Side-chain swaps in a minibinder against a cyanobacterial barstar-domain protein

The target was a protein from Cyanophyceae that contains a barstar (barnase inhibitor) domain. The site was a mostly helical stretch with a short loop in it, where leucines, an isoleucine and a tryptophan lay among arginines.

The target sequence, possibly one domain of the protein, was: MKPEFVLNGYCTTTLEAFYSEISQVLLAGQPWGESLDDLDEVLAGNYGLLPETFRLVWCNVNVARTTLSYGETVRQLTQRLRDCHPTVLIKTAWALRSALREQGPTVYDWIVEMISKHPNVELILVESDLQSDA

The starting design, a minibinder of 73 residues, was: NNNGFFRPEEQQTIVDVGASVDGDVRARLLRKLADALGGDERARREAARIAAEAMRDDPELLRRFQRILDRFA

This is the structural model for those sequences.
């Protein structure tokens, strides 16, 4: 049976909260880069803490999908406009325009897409709580 | 090009604005530009107002940015 790690959708209500849940659940609370690029490295096994293959269960994912939707996406893209390199401003502004119209991918979609790039990680999306005693 | 919506000179203008304007003001300005791209005339006027203040010491850059806004008027 593959090792299994559980993310709680009630604990992933912003992108920053998602990074904290990753830190707590996958990295034993150790600090890391806390970005999607660094998540790519975490899931690739570059931190040396994870099994070669594992299941990643995201429970209460209905909550995660709702809270990481267009409101959070606008918040994240607005922050990127402050901080990103000027050469990506057009792409970022265009993405923000789409998110303001509730179109295009959300932060939830960004996360799922990043995880799906890693075939060694079996992502399991559960719309409800998992029983903690199971 | 990145999106095909902006002309090459307009793309360079946005890069130059991003390098020149402070982070919080930059984010406000570019958010209003994004709203203006959707036809929001109030956002276009607000973007013009923010740009005039943020780039008052660089009138050539301000003119370049204003031409972008005028195209979406």
């Amino acid at each position: 049976m593959k090792p299994e790690f559980v993310l709680n959708g009630y604990c992933t209500t912003t992108l920053e909260a998602f990074y904290s849940e990753i830190s707590q659940v996958l990295l034993a609370g150790q600090p890391w880069g806390e970005s999607l690029d660094d998540l790519d490295e975490v899931l690739a096994g570059n931190y040396g803490l994870l099994p070669e293959t594992f299941r990643l269960v995201w429970c209460n994912v209905n909550v995660a999908r709702t809270t990481l939707s267009y409101g959070e996406t606008v918040r994240q893209l607005t922050q990127r406009l402050r901080d990103c390199h000027p050469t990506v401003l057009i792409k970022t502004a265009w993405a923000l325009r789409s998110a303001l119209r509730e179109q295009g991918p959300t932060v939830y979609d960004w996360i799922v897409e990043m995880i799906s790039k890693h075939p060694n990680v079996e992502l399991i999306l559960v719309e409800s709580d998992l029983q903690s005693d199971a | 090009n990145n999106n095909g919506f902006f002309r090459p000179e307009e793309q360079q203008t946005i890069v130059d604005v991003g390098a020149s304007v402070d982070g919080d003001v930059r984010a406000r300005l570019l958010r209003k530009l994004a709203d203006a791209l959707g036809g929001d005339e109030r956002a276009r006027r607000e973007a013009a107002r923010i740009a005039a203040e943020a780039m008052r010491d660089d009138p050539e850059l301000l003119r370049r940015f204003q031409r972008i806004l005028d195209r979406f008027a």

All structures and binding effects here were computed, and only experiments could confirm them.

In the starting model, the binder's opening loop and first helix lay against the target's Pro86, Ile90 and Trp94. Its second helix ran from the target's Leu81 and Arg82 across to Leu96 and Arg97. Each variant was made from the best design so far, the baseline, and compared with it.

We begin on the binder's second helix, with lysine in place of Arg26 and valine in place of Gly38. Arg26 had hydrogen-bonded to the target's backbone at Leu81, Arg82 and Cys84 and rested on Leu89, while Gly38 had grazed the target's Arg97 and Arg101. Predicted binding was much weaker, and no reliable bound arrangement emerged. Lysine keeps the charge but lacks arginine's broad fan of hydrogen-bond donors, which may have mattered, although the valine could share the blame.

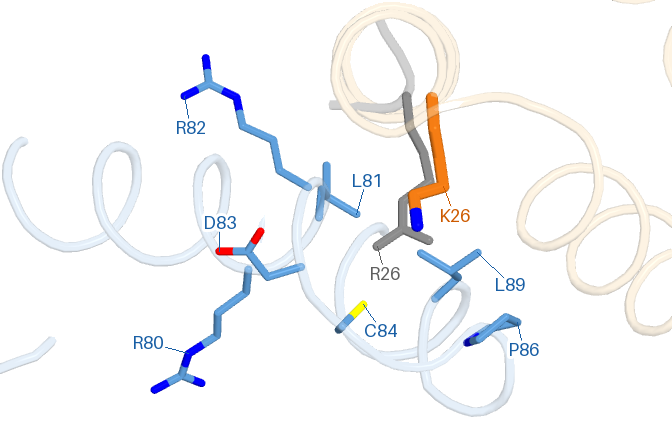
Lysine in place of Arg26 near target Leu81, Arg82, Cys84 and Leu89, with the old side chain gray, the new one orange and the target's residues blue. Each close-up shows one of several predicted models, with close polar atoms joined by dashes; the description keeps to bonds found in a majority of the models.

The next variant had threonine in place of Asp24 and alanine in place of Leu37, on the same helix. Asp24 had formed a salt bridge with the target's Arg82. Leu37 had leaned on the target's Trp94 and Arg97, with a backbone hydrogen bond to the latter. This pair ranked lower. The binder's position was uncertain, but losing either the charge or the nonpolar bulk could account for the drop.

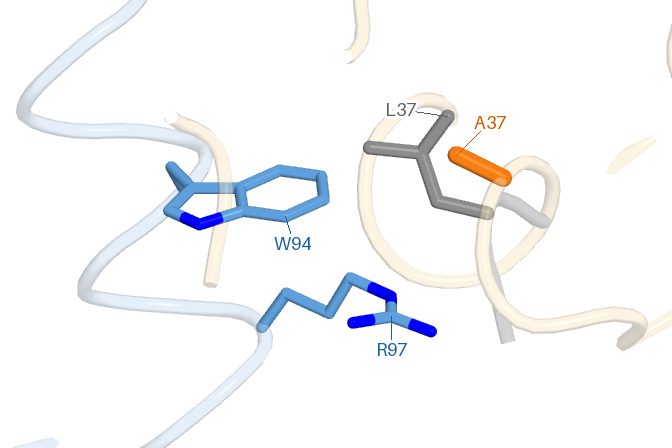
Alanine in place of Leu37, overlaid on the earlier design's pose beside target Trp94 and Arg97.

Then came isoleucine in place of Leu29, a second-helix residue with no lasting contact with the target. Predicted binding was reduced, and the complex could not be modelled with confidence. Contacts did not explain this; perhaps a side chain that branches next to the backbone suited the binder's own fold less well.

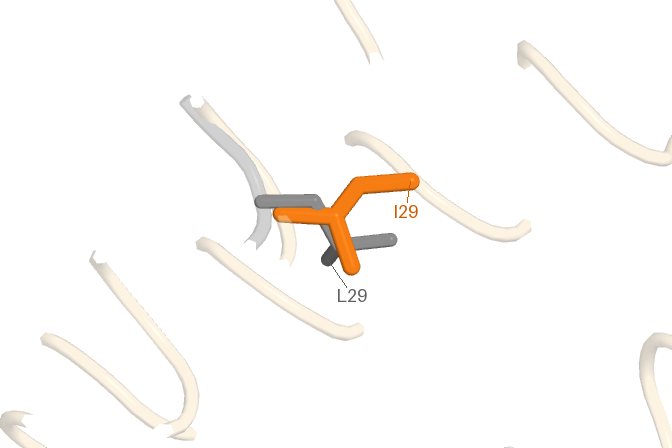
Isoleucine in place of Leu29, with no target residue near enough to draw.

Glycine in place of Gln11, on the first helix, was paired with glutamine in place of Gly38. Gln11 had lain against the target's Ile90, and Gly38 had just reached its Arg97 and Arg101. The variant ranked far lower and gave no dependable complex. Glycine removes a packing surface and tends to loosen helices, a plausible cause that could not be separated from the other swap.

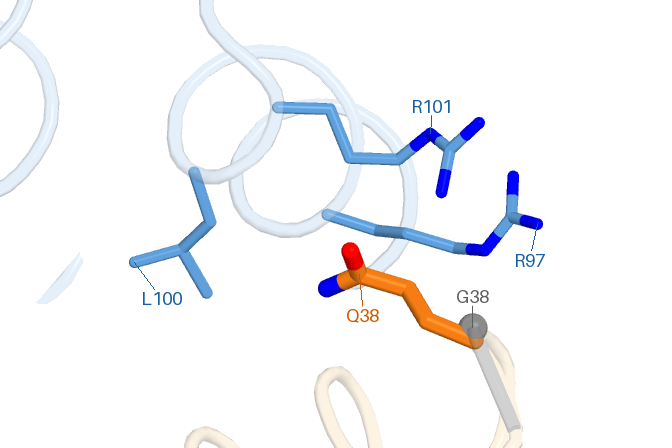
Glutamine in place of Gly38, overlaid on the earlier design's pose near target Arg97, Leu100 and Arg101.

Another variant put methionine in place of Phe5, in the opening loop, and lysine in place of Asp35, on the second helix. Phe5 had rested on the target's Trp94, while Asp35 had only brushed its Leu100. These swaps were predicted to strengthen binding, and the variant became the baseline. Met5 made no steady contact, but Lys35 settled against Leu100, and the binder's Arg31 gained a hydrogen bond to the target's Thr78. Lysine's long hydrocarbon stem may have suited the leucine, though neither swap was tested alone.

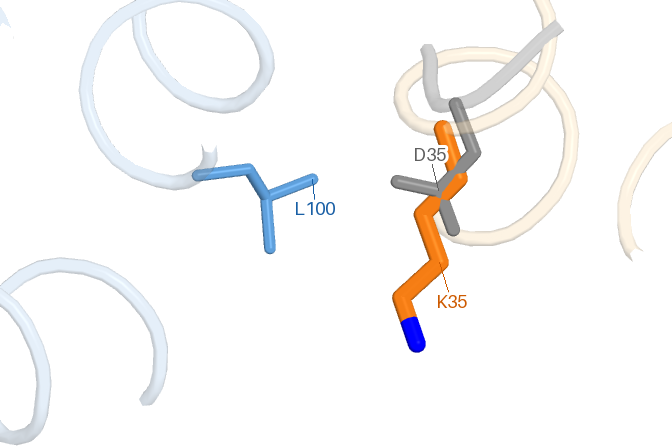
Lysine in place of Asp35, beside target Leu100.

On that baseline came methionine in place of Val15, valine in place of Ala27, and aspartate in place of Lys35. Val15, on the first helix, had lightly touched the target's Pro86 and Thr87. Ala27, on the second, had sat against the target's Leu81 and Arg82, and Lys35 against its Leu100. Predicted binding was improved, and all three swaps were carried forward.

Met15 now lay firmly on Pro86 and Thr87, Val27 added the target's Thr78 to alanine's contacts, and Asp35 formed a salt bridge with the target's Arg97. Neighboring contacts shifted too, with the binder's Arg31 giving up its bond to Thr78 and reaching Leu100. The larger nonpolar side chains probably filled spare room, but this variant alone could not apportion the credit.

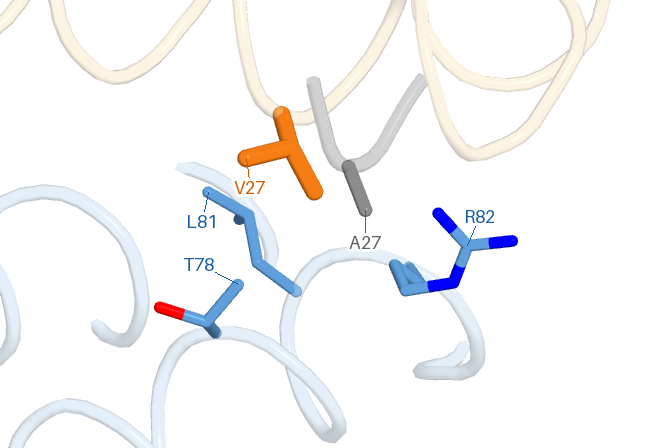
Valine in place of Ala27, with target Thr78, Leu81 and Arg82.

Next were tryptophan in place of Arg31 and tryptophan in place of Gly38, both on the second helix. Arg31 had stretched across the target's Leu96 and Leu100, and Gly38 had skimmed its Arg97. Predicted binding was greatly reduced. Trp31 kept only Leu100, while Trp38 met the target's Trp94 and Arg97. The binder's Asn2 gained a hydrogen bond to Trp94, but its Gln11 left Ile90 and its Ala34 lost a backbone hydrogen bond to Arg97. The bulky rings may have made their contacts at the expense of the wider fit.

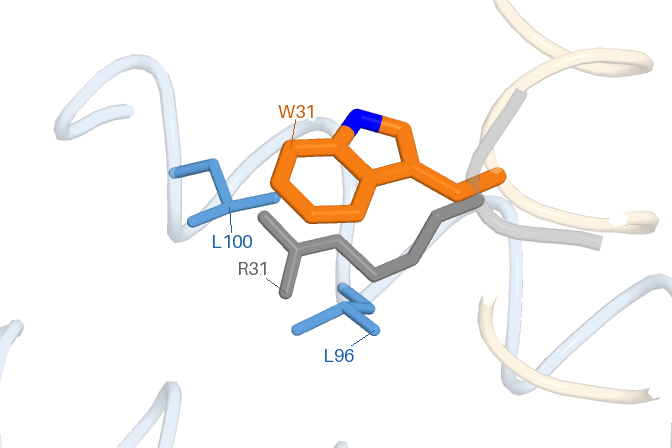
Tryptophan in place of Arg31, with target Leu96 and Leu100.

Tryptophan in place of Arg31 was also combined with tyrosine in place of Gly23. Arg31 had covered those same two target leucines, and Gly23, early in the second helix, had made glancing contact with the target's Arg82. This variant ranked far lower, with no trustworthy placement. Suspicion fell on the shared tryptophan, which cannot bend along a surface as arginine can, but it was never isolated.

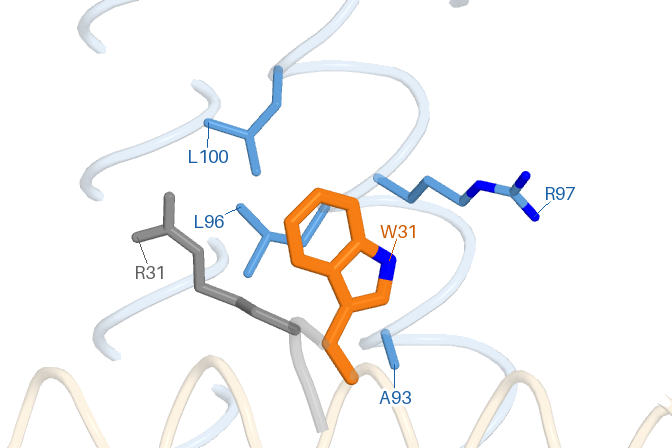
Tryptophan in place of Arg31, among target Ala93, Leu96, Arg97 and Leu100.

A single swap followed, tyrosine in place of Arg26, the residue that bonded to the target's backbone at Leu81, Arg82 and Cys84 and lay against Arg82 and Leu89. It was predicted to weaken binding sharply, and the model found no convincing complex. Backbone carbonyls at the end of a helix welcome a positive group with several donors, and tyrosine's lone, neutral hydroxyl was probably a poor substitute.

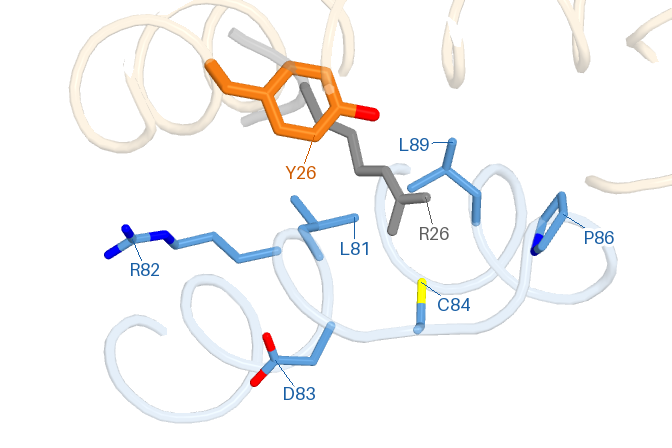
Tyrosine in place of Arg26, near target Leu81, Arg82, Cys84 and Leu89.

Phenylalanine in place of Arg26 then came with glutamate in place of Val27. The arginine had held those backbone bonds, and the valine had nestled among the target's Thr78, Leu81 and Arg82. Predicted binding was far weaker, leaving no reliable contacts to inspect. Phenylalanine's ring cannot replace the hydrogen bonds, and glutamate would bring charge to a partly nonpolar patch, so either might have hurt.

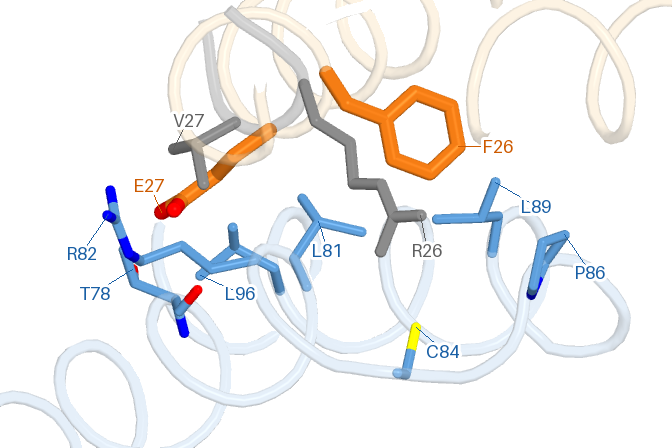
Phenylalanine in place of Arg26 and glutamate in place of Val27, overlaid on the earlier design's pose near target Thr78, Leu81, Arg82 and Cys84.

The next variant carried lysine in place of Met5 and glutamate in place of Gly38. In the current baseline, Met5 had come to rest on the target's Trp94, while Gly38 hardly met its Arg97. The variant ranked higher and became the baseline. Lys5 had no steady partner, but Glu38 lay along Arg97. The binder's Phe6 and Ala34 now reached Trp94 and its Asn3 reached Ile90, although Ala34 lost its backbone bond to Arg97. An acid beside the arginine may have helped, as may the rearranged loop.

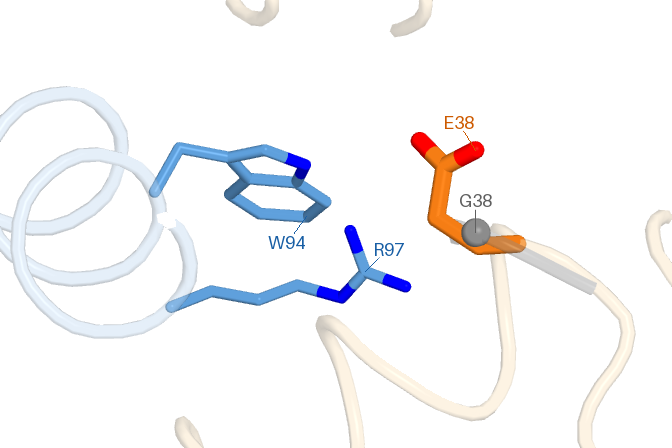
Glutamate in place of Gly38, with target Trp94 and Arg97.

Then came glycine in place of Asp35, the binder's salt-bridge partner for the target's Arg97. Predicted binding was weaker. Gly35 made no lasting contact, and the recently gained packing on the target's Ile90 and Trp94 disappeared. The binder's Glu38 formed salt bridges with Arg97 and Arg101, but these apparently did not make up for the missing side chain and a possibly floppier helix.

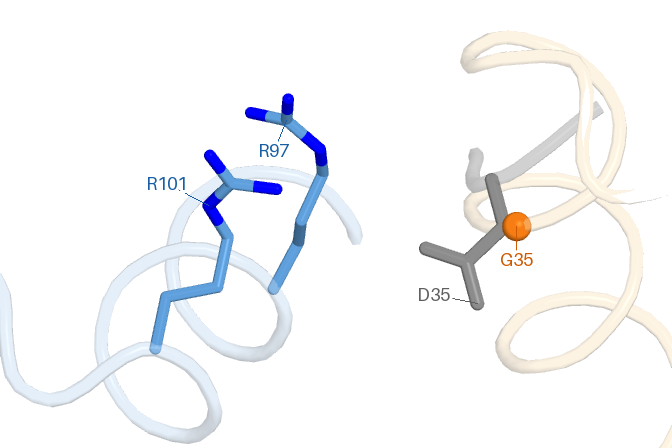
Glycine in place of Asp35, near target Arg97 and Arg101.

Alanine in place of Val27 restored the starting residue where valine had touched the target's Thr78, Leu81 and Arg82. The variant ranked far lower. Alanine kept Leu81 and Arg82 but fell short of Thr78, and the binder's Arg26, Asn3 and Phe6 each lost some packing. Because this swap stood alone, it suggested that valine's two extra methyl groups helped seat the whole binder.

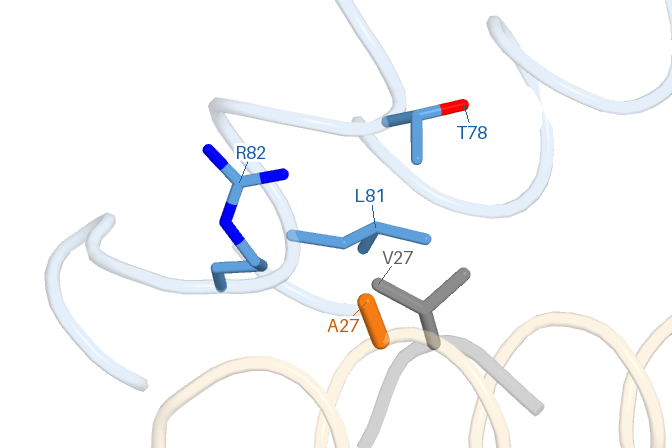
Alanine in place of Val27, with target Thr78, Leu81 and Arg82.

On the first helix, methionine was tried in place of Gln11, which had lain against the target's Ile90. Predicted binding was essentially unchanged, and the baseline kept its glutamine. Met11 touched the same isoleucine, while the binder's Asn3 slipped off it. Side chains of similar length seemed to serve equally here, polar or not.

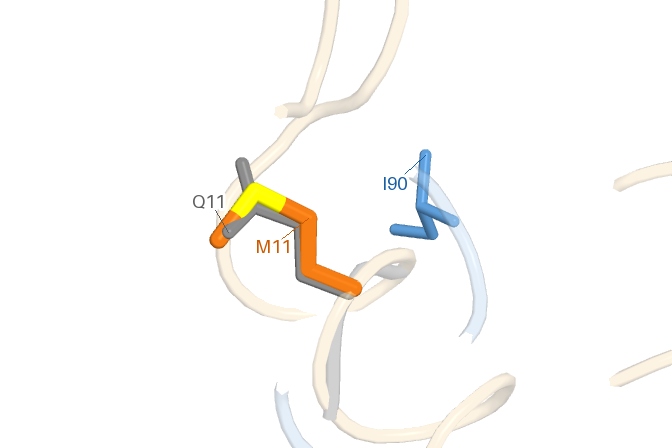
Methionine in place of Gln11, beside target Ile90.

On the second helix, isoleucine was tried in place of Leu37, which had lain against the target's Trp94. Predicted binding was stronger, and the swap joined the baseline. Ile37 stayed on Trp94, the binder's Glu38 gained a hydrogen bond to that ring, and its Asn2 replaced Asn3 against the target's Ile90. Since the two side chains are the same size, the gain probably came from shape.

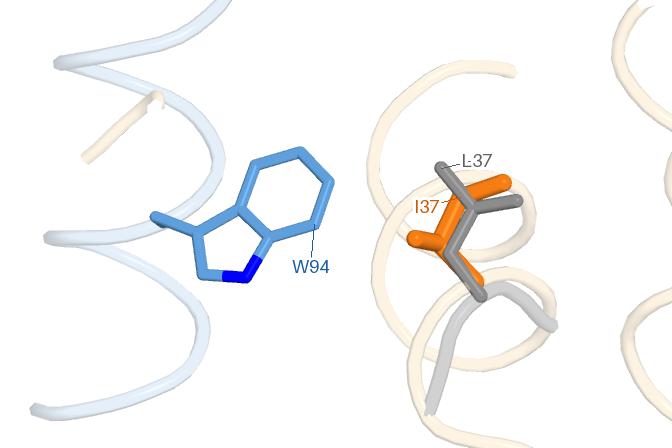
Isoleucine in place of Leu37, beside target Trp94.

Threonine in place of Val27 was then paired with glycine in place of Glu38. Val27 had fitted against the target's Thr78, Leu81 and Arg82, while Glu38 had bonded to its Trp94 and lain along Arg97. The pair was predicted to weaken binding greatly, and no clear docking emerged. Threonine has valine's shape but trades a methyl for a hydroxyl, and glycine has no side chain to offer, so both were plausible causes.

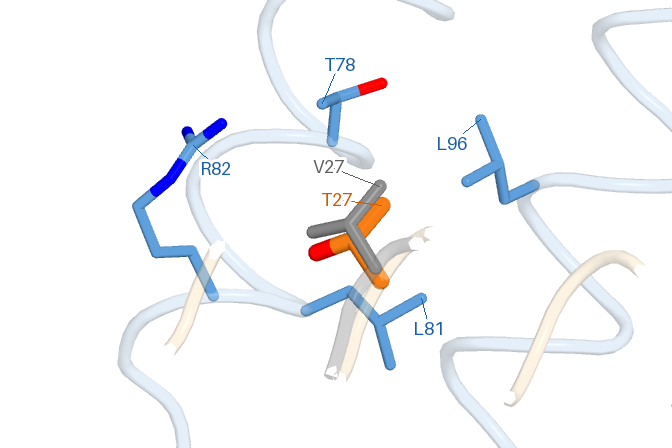
Threonine in place of Val27, overlaid on the earlier design's pose near target Thr78, Leu81, Arg82 and Leu96.

Another variant combined leucine in place of Asn1, glutamine in place of Arg26, and aspartate in place of Glu38. Asn1, at the tip of the opening loop, had grazed the target's Lys91. Arg26 had held the target's backbone, and Glu38 had met its Trp94 and Arg97. Predicted binding was much reduced, and the binder's placement was unresolved. Losing arginine was the likeliest cause, given the other swaps there, though the shorter acid or the leucine may have contributed.

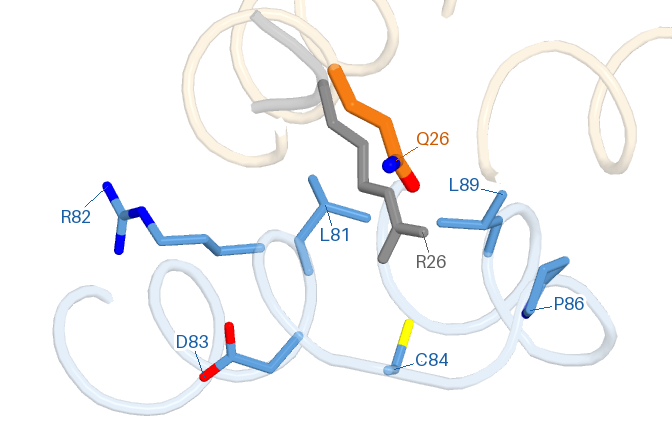
Glutamine in place of Arg26, overlaid on the earlier design's pose near target Leu81, Arg82, Cys84 and Leu89.

The best design overall was therefore the variant that introduced Ile37. It differed from the start by Lys5, Met15, Val27, Ile37 and Glu38, ranked far higher, and had a confidently predicted interface.

Its sequence was: NNNGKFRPEEQQTIMDVGASVDGDVRVRLLRKLADAIEGDERARREAARIAAEAMRDDPELLRRFQRILDRFA

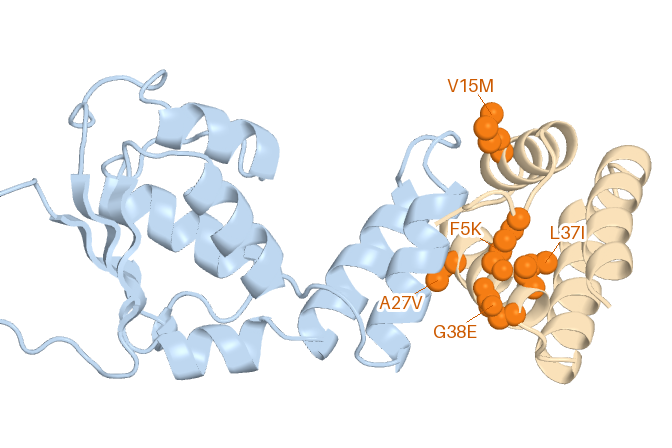
The whole final complex, with the target pale blue, the binder pale orange and the side chains that differ from the start as orange spheres.

So what did this target want from a binder? The predictions most clearly favored arginine at binder position 26, bonding to the target's backbone at Leu81, Arg82 and Cys84, and a compact nonpolar valine at 27, reaching Thr78. They also preferred isoleucine to leucine at 37, against the target's Trp94, and aspartate to glycine at 35, facing its Arg97.

Support for the binder's Met15 on the target's Pro86 and Thr87, Asp24 by Arg82, Arg31 across Leu96 and Leu100, and Glu38 by Trp94 and Arg97 came only from combined swaps. The binder's Phe6, Ile14, Leu30 and Ala34 supplied nonpolar packing but were never varied, and position 11 accepted glutamine or methionine. The predictions argued against replacing Arg26, shrinking Val27 or putting isoleucine at 29, and, less directly, against polar residues at 27, tryptophan at 31, and glycine where a helical side chain met the target.